Designing a minibinder against a putative acyl carrier protein from Parvularculaceae

Target sequence: MNSADIDRAVVGILERFTDDWGVDHQITPDSQIVADLEFESIDVIQLVVAIEQHFGIRNMGFDELLMKDGKYVDDLTVRQIADFINKKINGA

Starting binder: QLFFEFFRDRPERQAVFRRAAERLREGGGEGGDFEFDENDPLVREAFAEIDERVERRARNASPERQRALKRQYRQSAVRLLYLIAEAEAAQ

Structure prediction before any mutation:
């Protein structure tokens, strides 16, 4: 699966959340899911679940994505999420 | 935000959600939903708050979709509490 396919899948997954909420956000690779898309911490957990289900991957190690320097990150960009998935699917 | 307020200053609620996580691990099973005693008034009250949040937030979702989201968010509250507790222990 190439990077463009992963990018489209991530955007599509994120759009399901914003569609449920009834908000219209323009989603780009630089979009921040908390600051720009209004995700709260529990929504991020739901996003992880949705990603795992979409790609058929369990134990993706999302703590690696969610933590930096021993702390949970404040936000994530679409690019960061897609790059993480690409790493896990296609190897690093 | 909802889930920090959901657990803040509510040690009995936190304990109920921790027990659900601990029972799954003690059973040795991986994969599967956390199990709650839905006859417990503390569980019912907590679920009502989660369900209300889903109804307000996901107002554009179909009734069937909202029901699924409610089930999912109840499960995710356990994972969030666990992650918050681990972050606090690491500090």
């Amino acid at each position: 699966m190439n990077s463009a396919d992963i990018d489209r899948a991530v955007v599509g997954i994120l759009e399901r959340f914003t569609d449920d909420w009834g908000v219209d956000h323009q989603i780009t690779p630089d979009s921040q899911i908390v600051a720009d898309l209004e995700f709260e911490s529990i929504d991020v957990i739901q996003l992880v679940v949705a990603i795992e289900q979409h790609f058929g991957i369990r134990n993706m190690g999302f703590d690696e994505l969610l933590m930096k320097d021993g702390k949970y990150v404040d936000d994530l960009t679409v690019r960061q999420i897609a790059d993480f998935i690409n790493k896990k699917i296609n190897g690093a | 935000q909802l889930f920090f307020e959901f657990f803040r200053d509510r040690p009995e609620r936190q304990a109920v959600f921790r027990r659900a996580a601990e029972r799954l691990r003690e059973g040795g099973g991986e994969g599967g939903d956390f199990e709650f005693d839905e006859n417990d008034p503390l569980v019912r009250e907590a679920f009502a708050e989660i369900d209300e949040r889903v109804e307000r937030r996901a107002r554009n979702a179909s009734p069937e979709r909202q029901r699924a989201l409610k089930r999912q968010y109840r499960q995710s509250a356990v994972r969030l509490l666990y992650l918050i507790a681990e972050a606090e222990a690491a500090q």

The structures and outcomes here were all computed, and no binding was measured.

1. The first variant combined Tyr73→Arg and Ala87→Met in the binder's third helix. Tyr73 had packed against target Ile42 and Gln46 and hydrogen-bonded to Asp43, while Ala87 touched target Tyr72. The variant showed far poorer predicted binding than the start and was dropped. Met87 reached target Asp63, Leu66 and Met67. Arg73 formed salt bridges with target Glu40 and Asp43 but left Gln46, and binder Arg53 lost Asp43, so the arginines may have competed for one acidic patch.

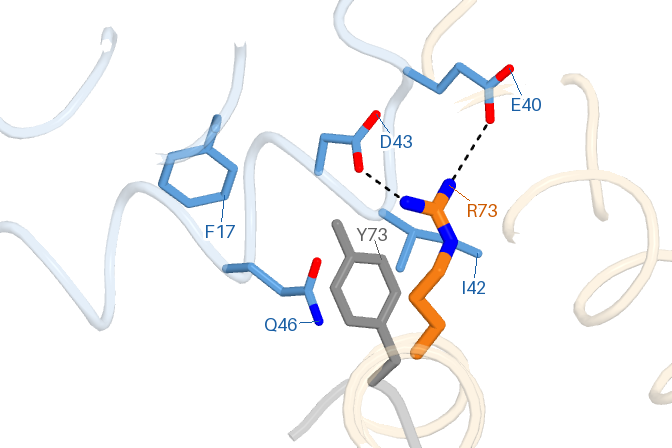
Tyr73→Arg near target Glu40, Ile42, Asp43 and Gln46, with the old side chain gray, the new one orange and target residues blue. The close-ups each come from a single predicted structure, whose polar contacts are dashed; the description keeps to bonds found in a majority of the models.

2. Next came Leu2→Ile and Arg57→Leu. Leu2, in the N-terminal tail, had grazed target Glu40. Arg57, in the second helix, had packed on target Trp21 and Glu40, hydrogen-bonded to the Glu38 backbone and paired with Asp43. According to the model, the changes decreased binding. Ile2 found target Val34, Val44 and Val73, but Leu57 held only Trp21. Losing a positive charge among these acids was the likely cost.

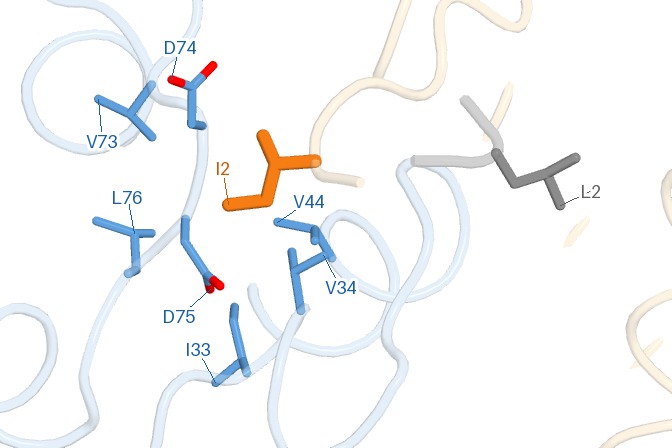
Leu2→Ile near target Val34, Val44 and Val73, with the old binder overlaid on the new pose.

3. This variant carried Gln1→Ser, Arg65→Tyr and Ala87→Leu. Gln1 had brushed target Ser41, Arg65 in the third helix had formed a salt bridge with target Asp20, and Ala87 lay against target Tyr72. In terms of predicted binding, it was a step backward from the starting design. Ser1 and Leu87 both gained contacts, but Tyr65 offered Asp20 a neutral hydrogen bond in place of a charge pair, which may have outweighed them.

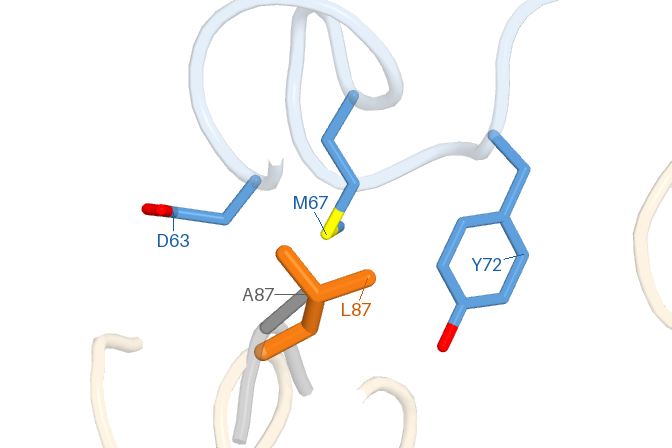
Ala87→Leu near target Asp63, Met67 and Tyr72, with the old binder overlaid on the new pose.

4. Arg57→Ser and Arg65→Leu replaced the arginines that paired with target Asp43 and Asp20, respectively. On this prediction, binding would be much weaker. The binder could not be placed reliably, so there were no new contacts to read. Plausibly, removing both charges left too little to anchor it on this acidic surface.

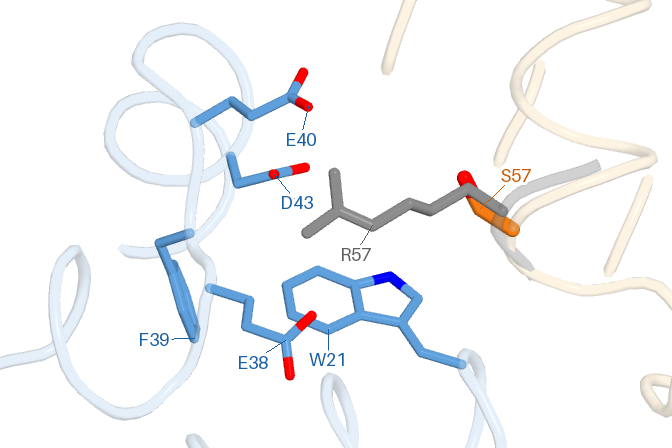
Arg57→Ser near target Trp21, Glu38, Glu40 and Asp43, with the variant overlaid on the earlier pose.

5. Phe4→Leu was paired with Tyr73→Trp. Phe4 had only skimmed target Ser41, whereas Tyr73 engaged Ile42, Asp43 and Gln46. The modelled outcome was a loss of binding. Leu4 made no lasting contact. Trp73 packed against the same target residues but without the hydrogen bond to Asp43, suggesting that aromatic bulk could not replace the tyrosine hydroxyl.

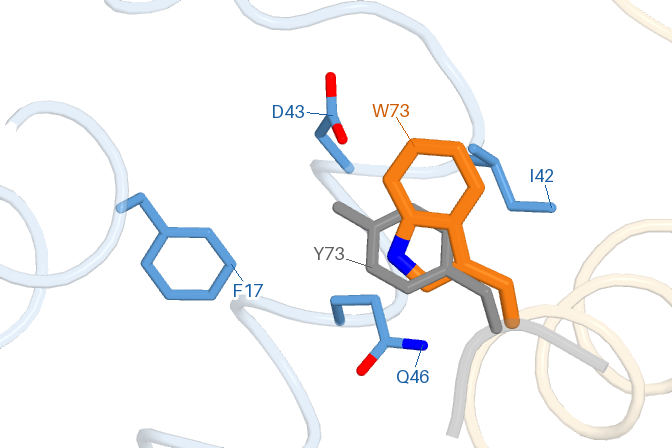
Tyr73→Trp beside target Phe17, Ile42, Asp43 and Gln46.

6. Ala61→Gly changed a loop residue resting on target Asp20, and Tyr73→Gln changed the ring lying over target Ile42 and Gln46. Against the best design so far, still the start, predicted binding was worse. Gly61 lost its contact, and binder Asn60 let go of target Asp19 and Gly22. Gln73 kept the packing but not the bond to Asp43. A floppier loop and that missing bond could each have contributed.

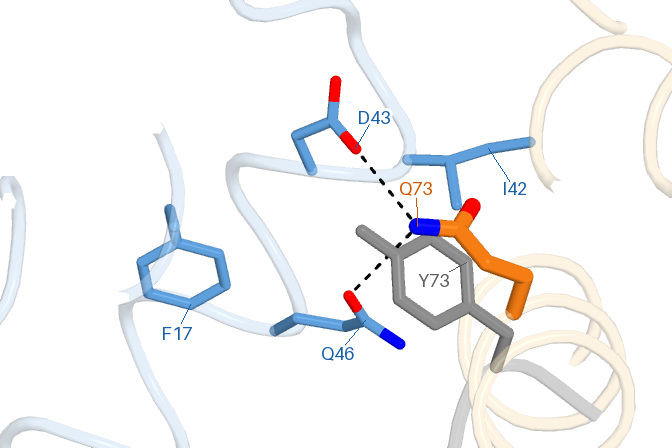
Tyr73→Gln beside target Phe17, Ile42, Asp43 and Gln46.

7. Asn60→His, Gln72→Tyr and Ala77→Thr went in together. Asn60 had hydrogen-bonded to the backbone of target Asp19 and Asp20, Gln72 had bonded to target Gln46, and Ala77 was just within reach of target Ile42. This variant showed much poorer predicted binding. With no dependable pose, the cause was unclear, although histidine may have fitted badly where asparagine met the target backbone.

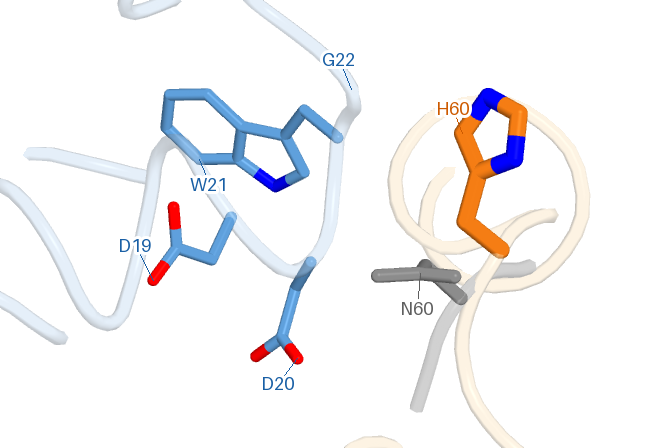
Asn60→His beside target Asp19, Asp20, Trp21 and Gly22.

8. Gln72→Glu and Leu80→Phe altered third-helix residues that had bonded to target Gln46 and packed on target Ile42, respectively. According to the model, binding was essentially unaffected, and neither change was kept. Glu72 preserved the hydrogen bond. Phe80 settled against target Ile45, Val48 and Leu66 as the binder shifted, but binder Arg53 lost its salt bridge to Asp43. Gains and losses appeared to cancel.

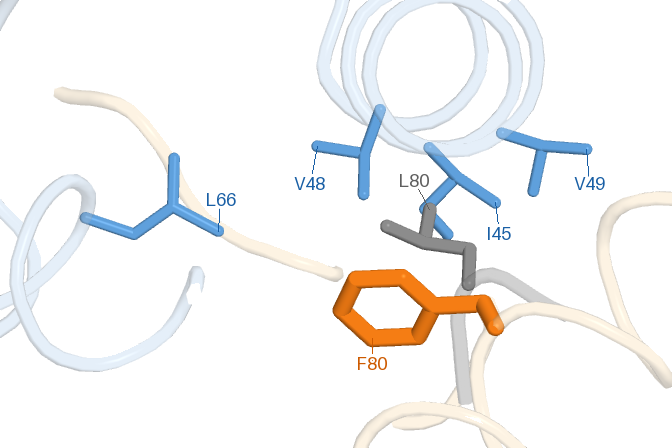
Leu80→Phe near target Ile45, Val48 and Leu66, with the old binder overlaid on the new pose.

9. Leu2→Val, Phe3→Tyr and Arg59→Leu all fell at the margins. Leu2 had grazed target Glu40, Phe3 had no consistent partner, and Arg59 brushed target Asp20 and Trp21. In terms of predicted binding, this was neither a gain nor a loss, so the start remained the best design so far. Tyr3 packed on target Ser41, while Val2 and Leu59 made only glancing contact. Probably little had depended on these side chains in this pose.

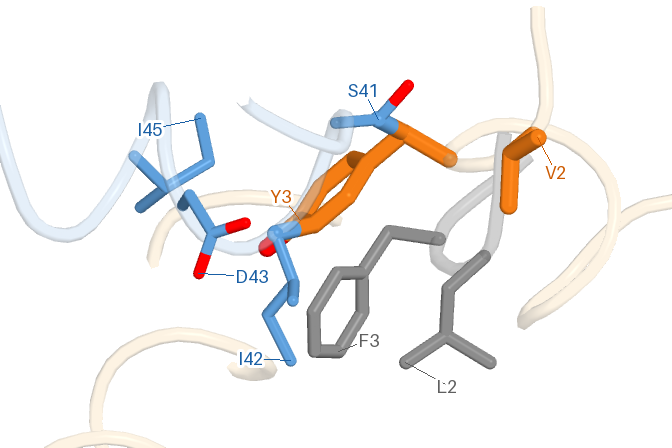
Phe3→Tyr and Leu2→Val near target Ser41, Ile42 and Ile45, with the old binder overlaid on the new pose.

10. The next changes were Leu2→Lys, Ala61→Phe and Leu80→Val, at positions that had grazed target Glu40, rested on Asp20 and packed on Ile42, respectively. On this prediction, binding would be far weaker. No trustworthy complex emerged. A large ring at position 61 might have crowded the loop against Asp20, but the changes could not be separated.

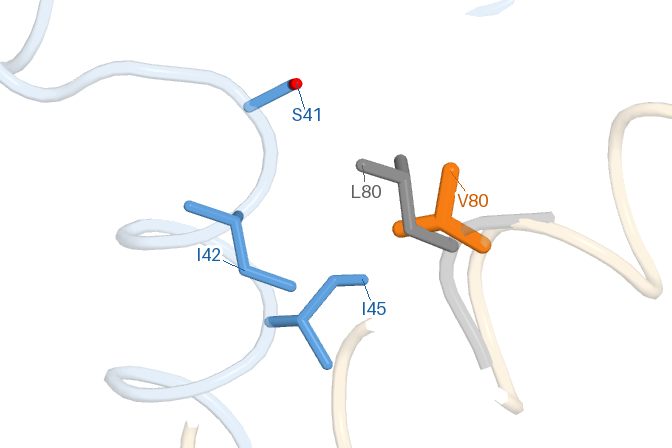
Leu80→Val near target Ser41, Ile42 and Ile45, with the variant overlaid on the earlier pose.

11. This variant introduced Gln1→Asn, Arg53→Asn and Arg79→His. Gln1 had brushed target Ser41, Arg53 in the second helix had paired with target Glu40 and Asp43, and Arg79 had packed on target Ile45. The computed outcome was a loss of binding. Asn1 picked up target Tyr72 and binder Arg56 took over Glu40, but Asn53 and His79 scarcely met their old partners. The shorter side chains probably left the helices less well seated.

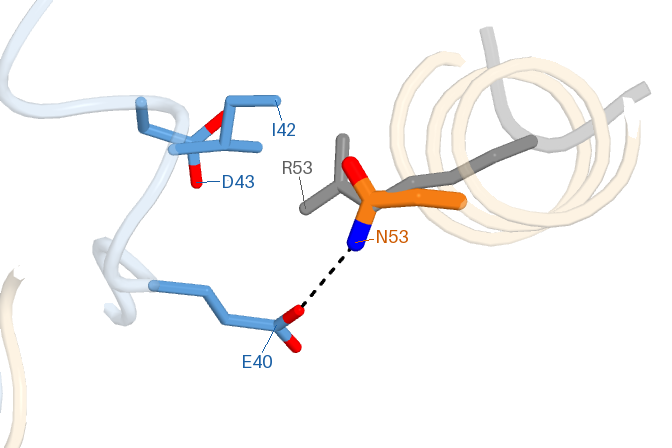
Arg53→Asn beside target Glu40, Ile42 and Asp43.

12. Arg53→His and Arg57→Lys replaced neighbouring arginines in the second helix. Both had engaged target Glu40 and Asp43, and Arg57 also held target Trp21 and the Glu38 backbone. Compared with the start, predicted binding was better, and this became the best design so far. His53 packed on target Glu40 and Ile42 and hydrogen-bonded to Asp43. Lys57 kept Trp21 and Glu38 and formed salt bridges with Glu40 and Asp43. Binder Arg56 also paired with Glu40, and binder Leu2 bonded to the backbone of target Val73. The pair may have fitted the acidic patch more neatly while preserving positive charge, though neither change was tested alone.

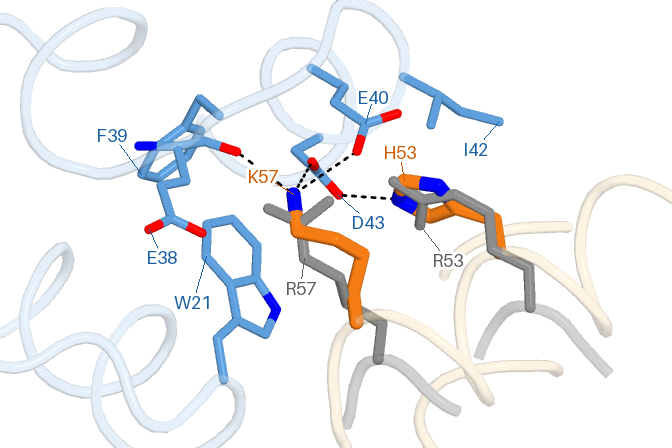
Arg57→Lys and Arg53→His among target Trp21, Glu38, Glu40, Ile42 and Asp43.

13. On that new background came Glu5→Gln, Lys57→Trp and Tyr73→Arg. Glu5 had skimmed target Ser41, Lys57 had paired with Glu40 and Asp43, and Tyr73 had covered Ile42 and Gln46 while bonding to Asp43. The variant showed far poorer predicted binding and had no reliable pose. Disturbing both Lys57 and Tyr73 around target Asp43 was the likely cause.

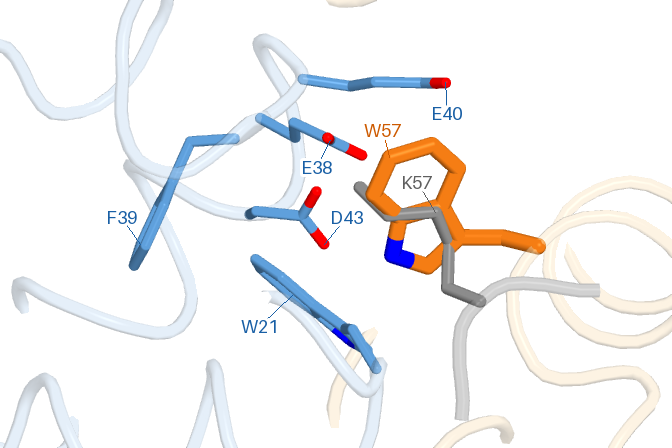
Lys57→Trp beside target Trp21, Glu38, Glu40 and Asp43.

14. Phe6→Leu, Leu80→Gln and Ile84→Val followed. Phe6 had packed on target Ile42, Leu80 by now lay on target Ile45, and Ile84 had no regular contact. According to the model, binding stayed about the same, and the changes were not kept. Leu6 lost Ile42, Val84 grazed target Tyr72, and Gln80 still packed on Ile45. Position 80 apparently did not need a wholly hydrophobic side chain.

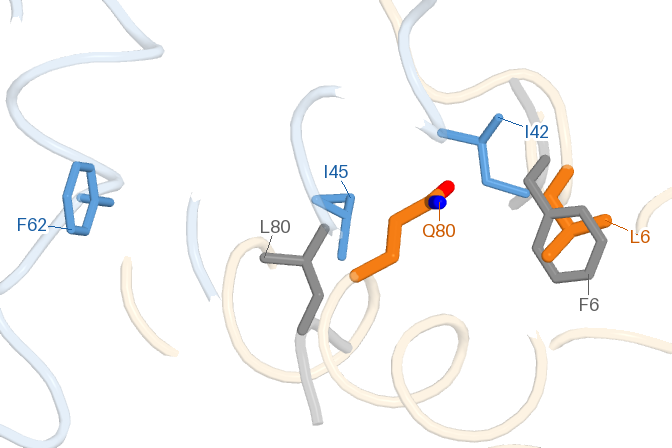
Leu80→Gln and Phe6→Leu near target Ile42, Ile45 and Phe62.

15. Ala61→His and Leu69→Asn changed residues that each lightly touched target Asp20. In terms of predicted binding, this was a step back from the best design so far. His61 packed on Asp20 and bonded to its backbone, but Asn69 lost contact and binder Arg59 lost its backbone hydrogen bonds with Asp20 and Trp21. The larger residue at 61 may have made its contact by displacing the neighbouring loop.

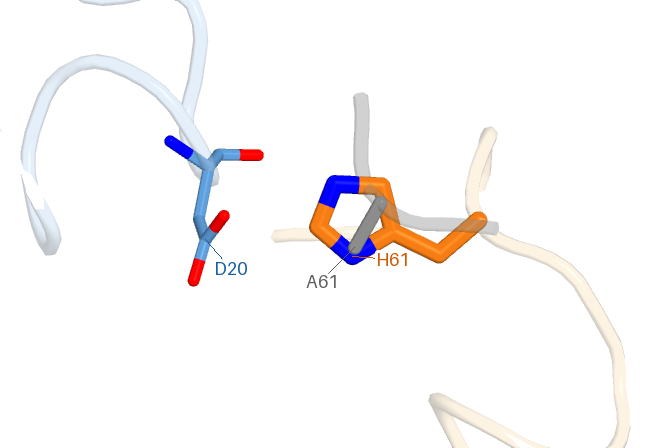
Ala61→His beside target Asp20.

16. Leu2→Lys was combined with Asn60→Ser. In the best design so far, Leu2 nestled among target Val34, Val44, Val73 and Leu76, and Asn60 bonded to the backbone of target Asp19 and Asp20. On this prediction, binding would be weaker. Lys2 left the hydrophobic pocket, making just a backbone hydrogen bond to target Ser41. Ser60 traded Asp19 for target Gly22, and binder Arg59 again lost its hold. Burying a charge would be costly, although the rearranged loop may have shared the blame.

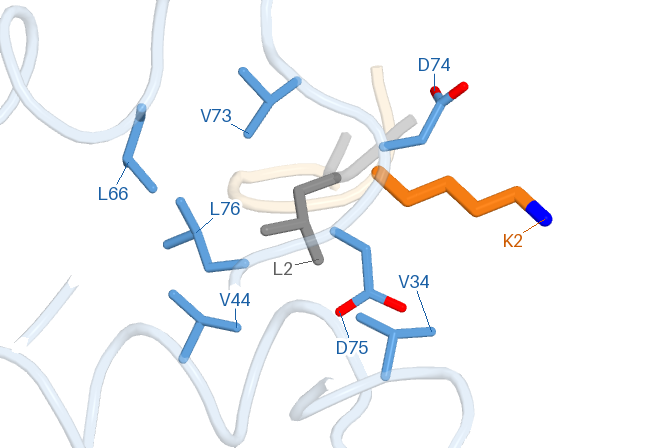
Leu2→Lys near target Val34, Val44, Val73 and Leu76.

17. This variant carried Phe3→Gln, Gly32→Ala and Leu80→Gln. Phe3 had packed on target Tyr72 and bonded through its backbone to Ser41, Gly32 sat in a loop without steady target contact, and Leu80 lay on Ile45. The predicted outcome was an improvement in binding, making this the best design so far. Gln3 kept the Ser41 bond, Gln80 kept Ile45, and Ala32 remained off the interface. Binder Phe4 gained a backbone bond to Ser41, and binder Glu86 met target Asp63. The tail may have settled better, but the contacts did not clearly explain the gain, and Gln80 had already appeared in a neutral variant.

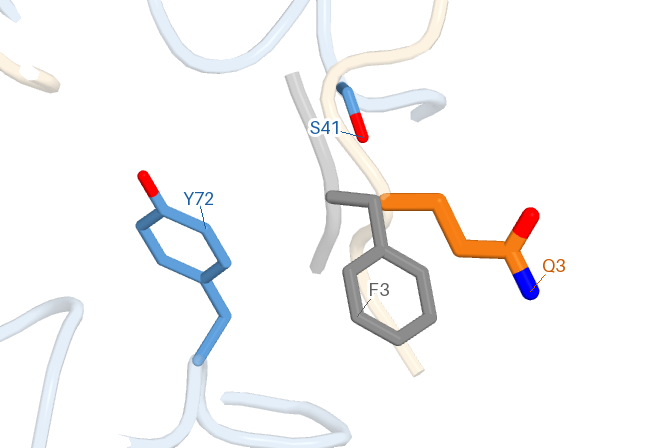
Phe3→Gln beside target Ser41 and Tyr72.

18. Gly27→Glu and Arg79→Tyr were made on that design. Gly27, in the first helix, had no stable contact, while Arg79 packed on target Ile45 and Val49 and paired with Glu52. Against the best design so far, computed binding was about equal, and neither change was retained. Glu27 stayed off the interface. Tyr79 packed on Val49 and hydrogen-bonded to Glu52, so reach and a polar tip seemed to suffice without the charge.

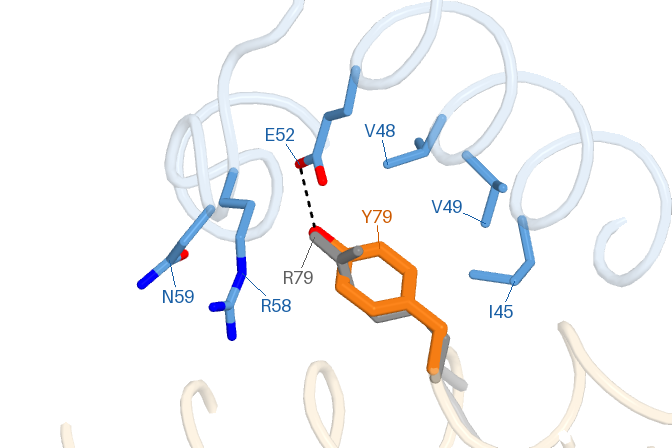
Arg79→Tyr near target Ile45, Val49 and Glu52.

19. Leu2→Ala and Phe4→Leu shrank side chains in the tail. Leu2 had packed on target Val34, Ser41 and Val44, and Phe4 on target Ser41, Ile45 and Tyr72. The variant showed far poorer predicted binding. Ala2 and Leu4 made only faint contacts, and binder Gln1 lost target Asp74. Together, the larger side chains had probably been pinning the tail to the target.

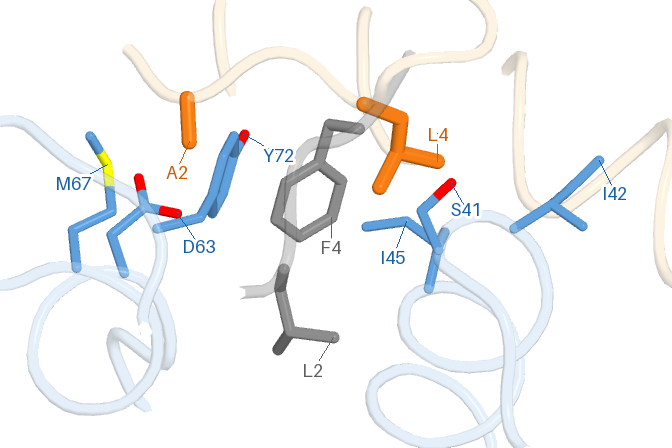
Leu2→Ala and Phe4→Leu near target Ser41, Ile45 and Tyr72, with the old binder overlaid on the new pose.

The best design overall was variant 17, carrying Phe3→Gln, Gly32→Ala, Arg53→His, Arg57→Lys and Leu80→Gln. Its predicted binding was far better than the start's, and its interface was modelled with confidence.

Final binder: QLQFEFFRDRPERQAVFRRAAERLREGGGEGADFEFDENDPLVREAFAEIDEHVERKARNASPERQRALKRQYRQSAVRQLYLIAEAEAAQ

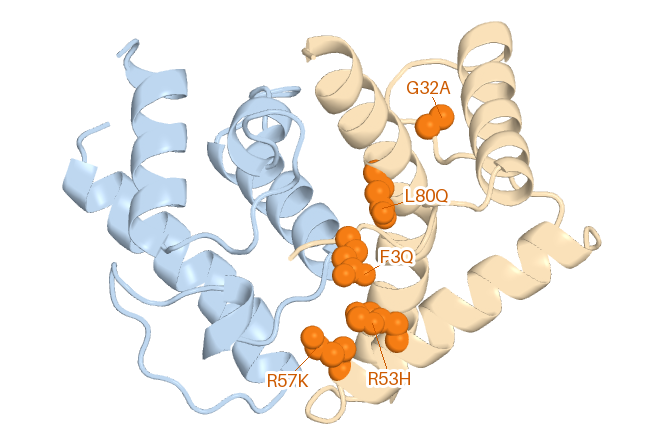
The whole final complex, with the target pale blue, the binder pale orange and the side chains that differ from the start as orange spheres.

Since the changes always came in groups, preferences at single positions remain inferences. At target Glu40 and Asp43, the predictions favored a positive residue at binder position 57, with Lys57 and His53 the best combination tried and Arg56 in support. They also favored binder Tyr73, whose ring covered target Ile42 and Gln46 while its hydroxyl could bond to Asp43. Around target Asp20, they favored binder Asn60 for backbone hydrogen bonds, a small Ala61 and a positive Arg65.

Once the tail had settled, the predictions favored sizeable hydrophobic residues there, with Leu2 against target Val34 and Val44 and Phe4 against target Ile45 and Tyr72. Binder position 79 accepted arginine or tyrosine reaching target Glu52, and position 80 tolerated leucine, phenylalanine or glutamine.

On these predictions, the things to avoid are removing the charge at binder 57 or 65, replacing Tyr73 or Asn60, putting glycine or a bulky residue at 61, and trimming or charging the tail's hydrophobic anchors. Extra contacts elsewhere did not make up for disturbing these positions.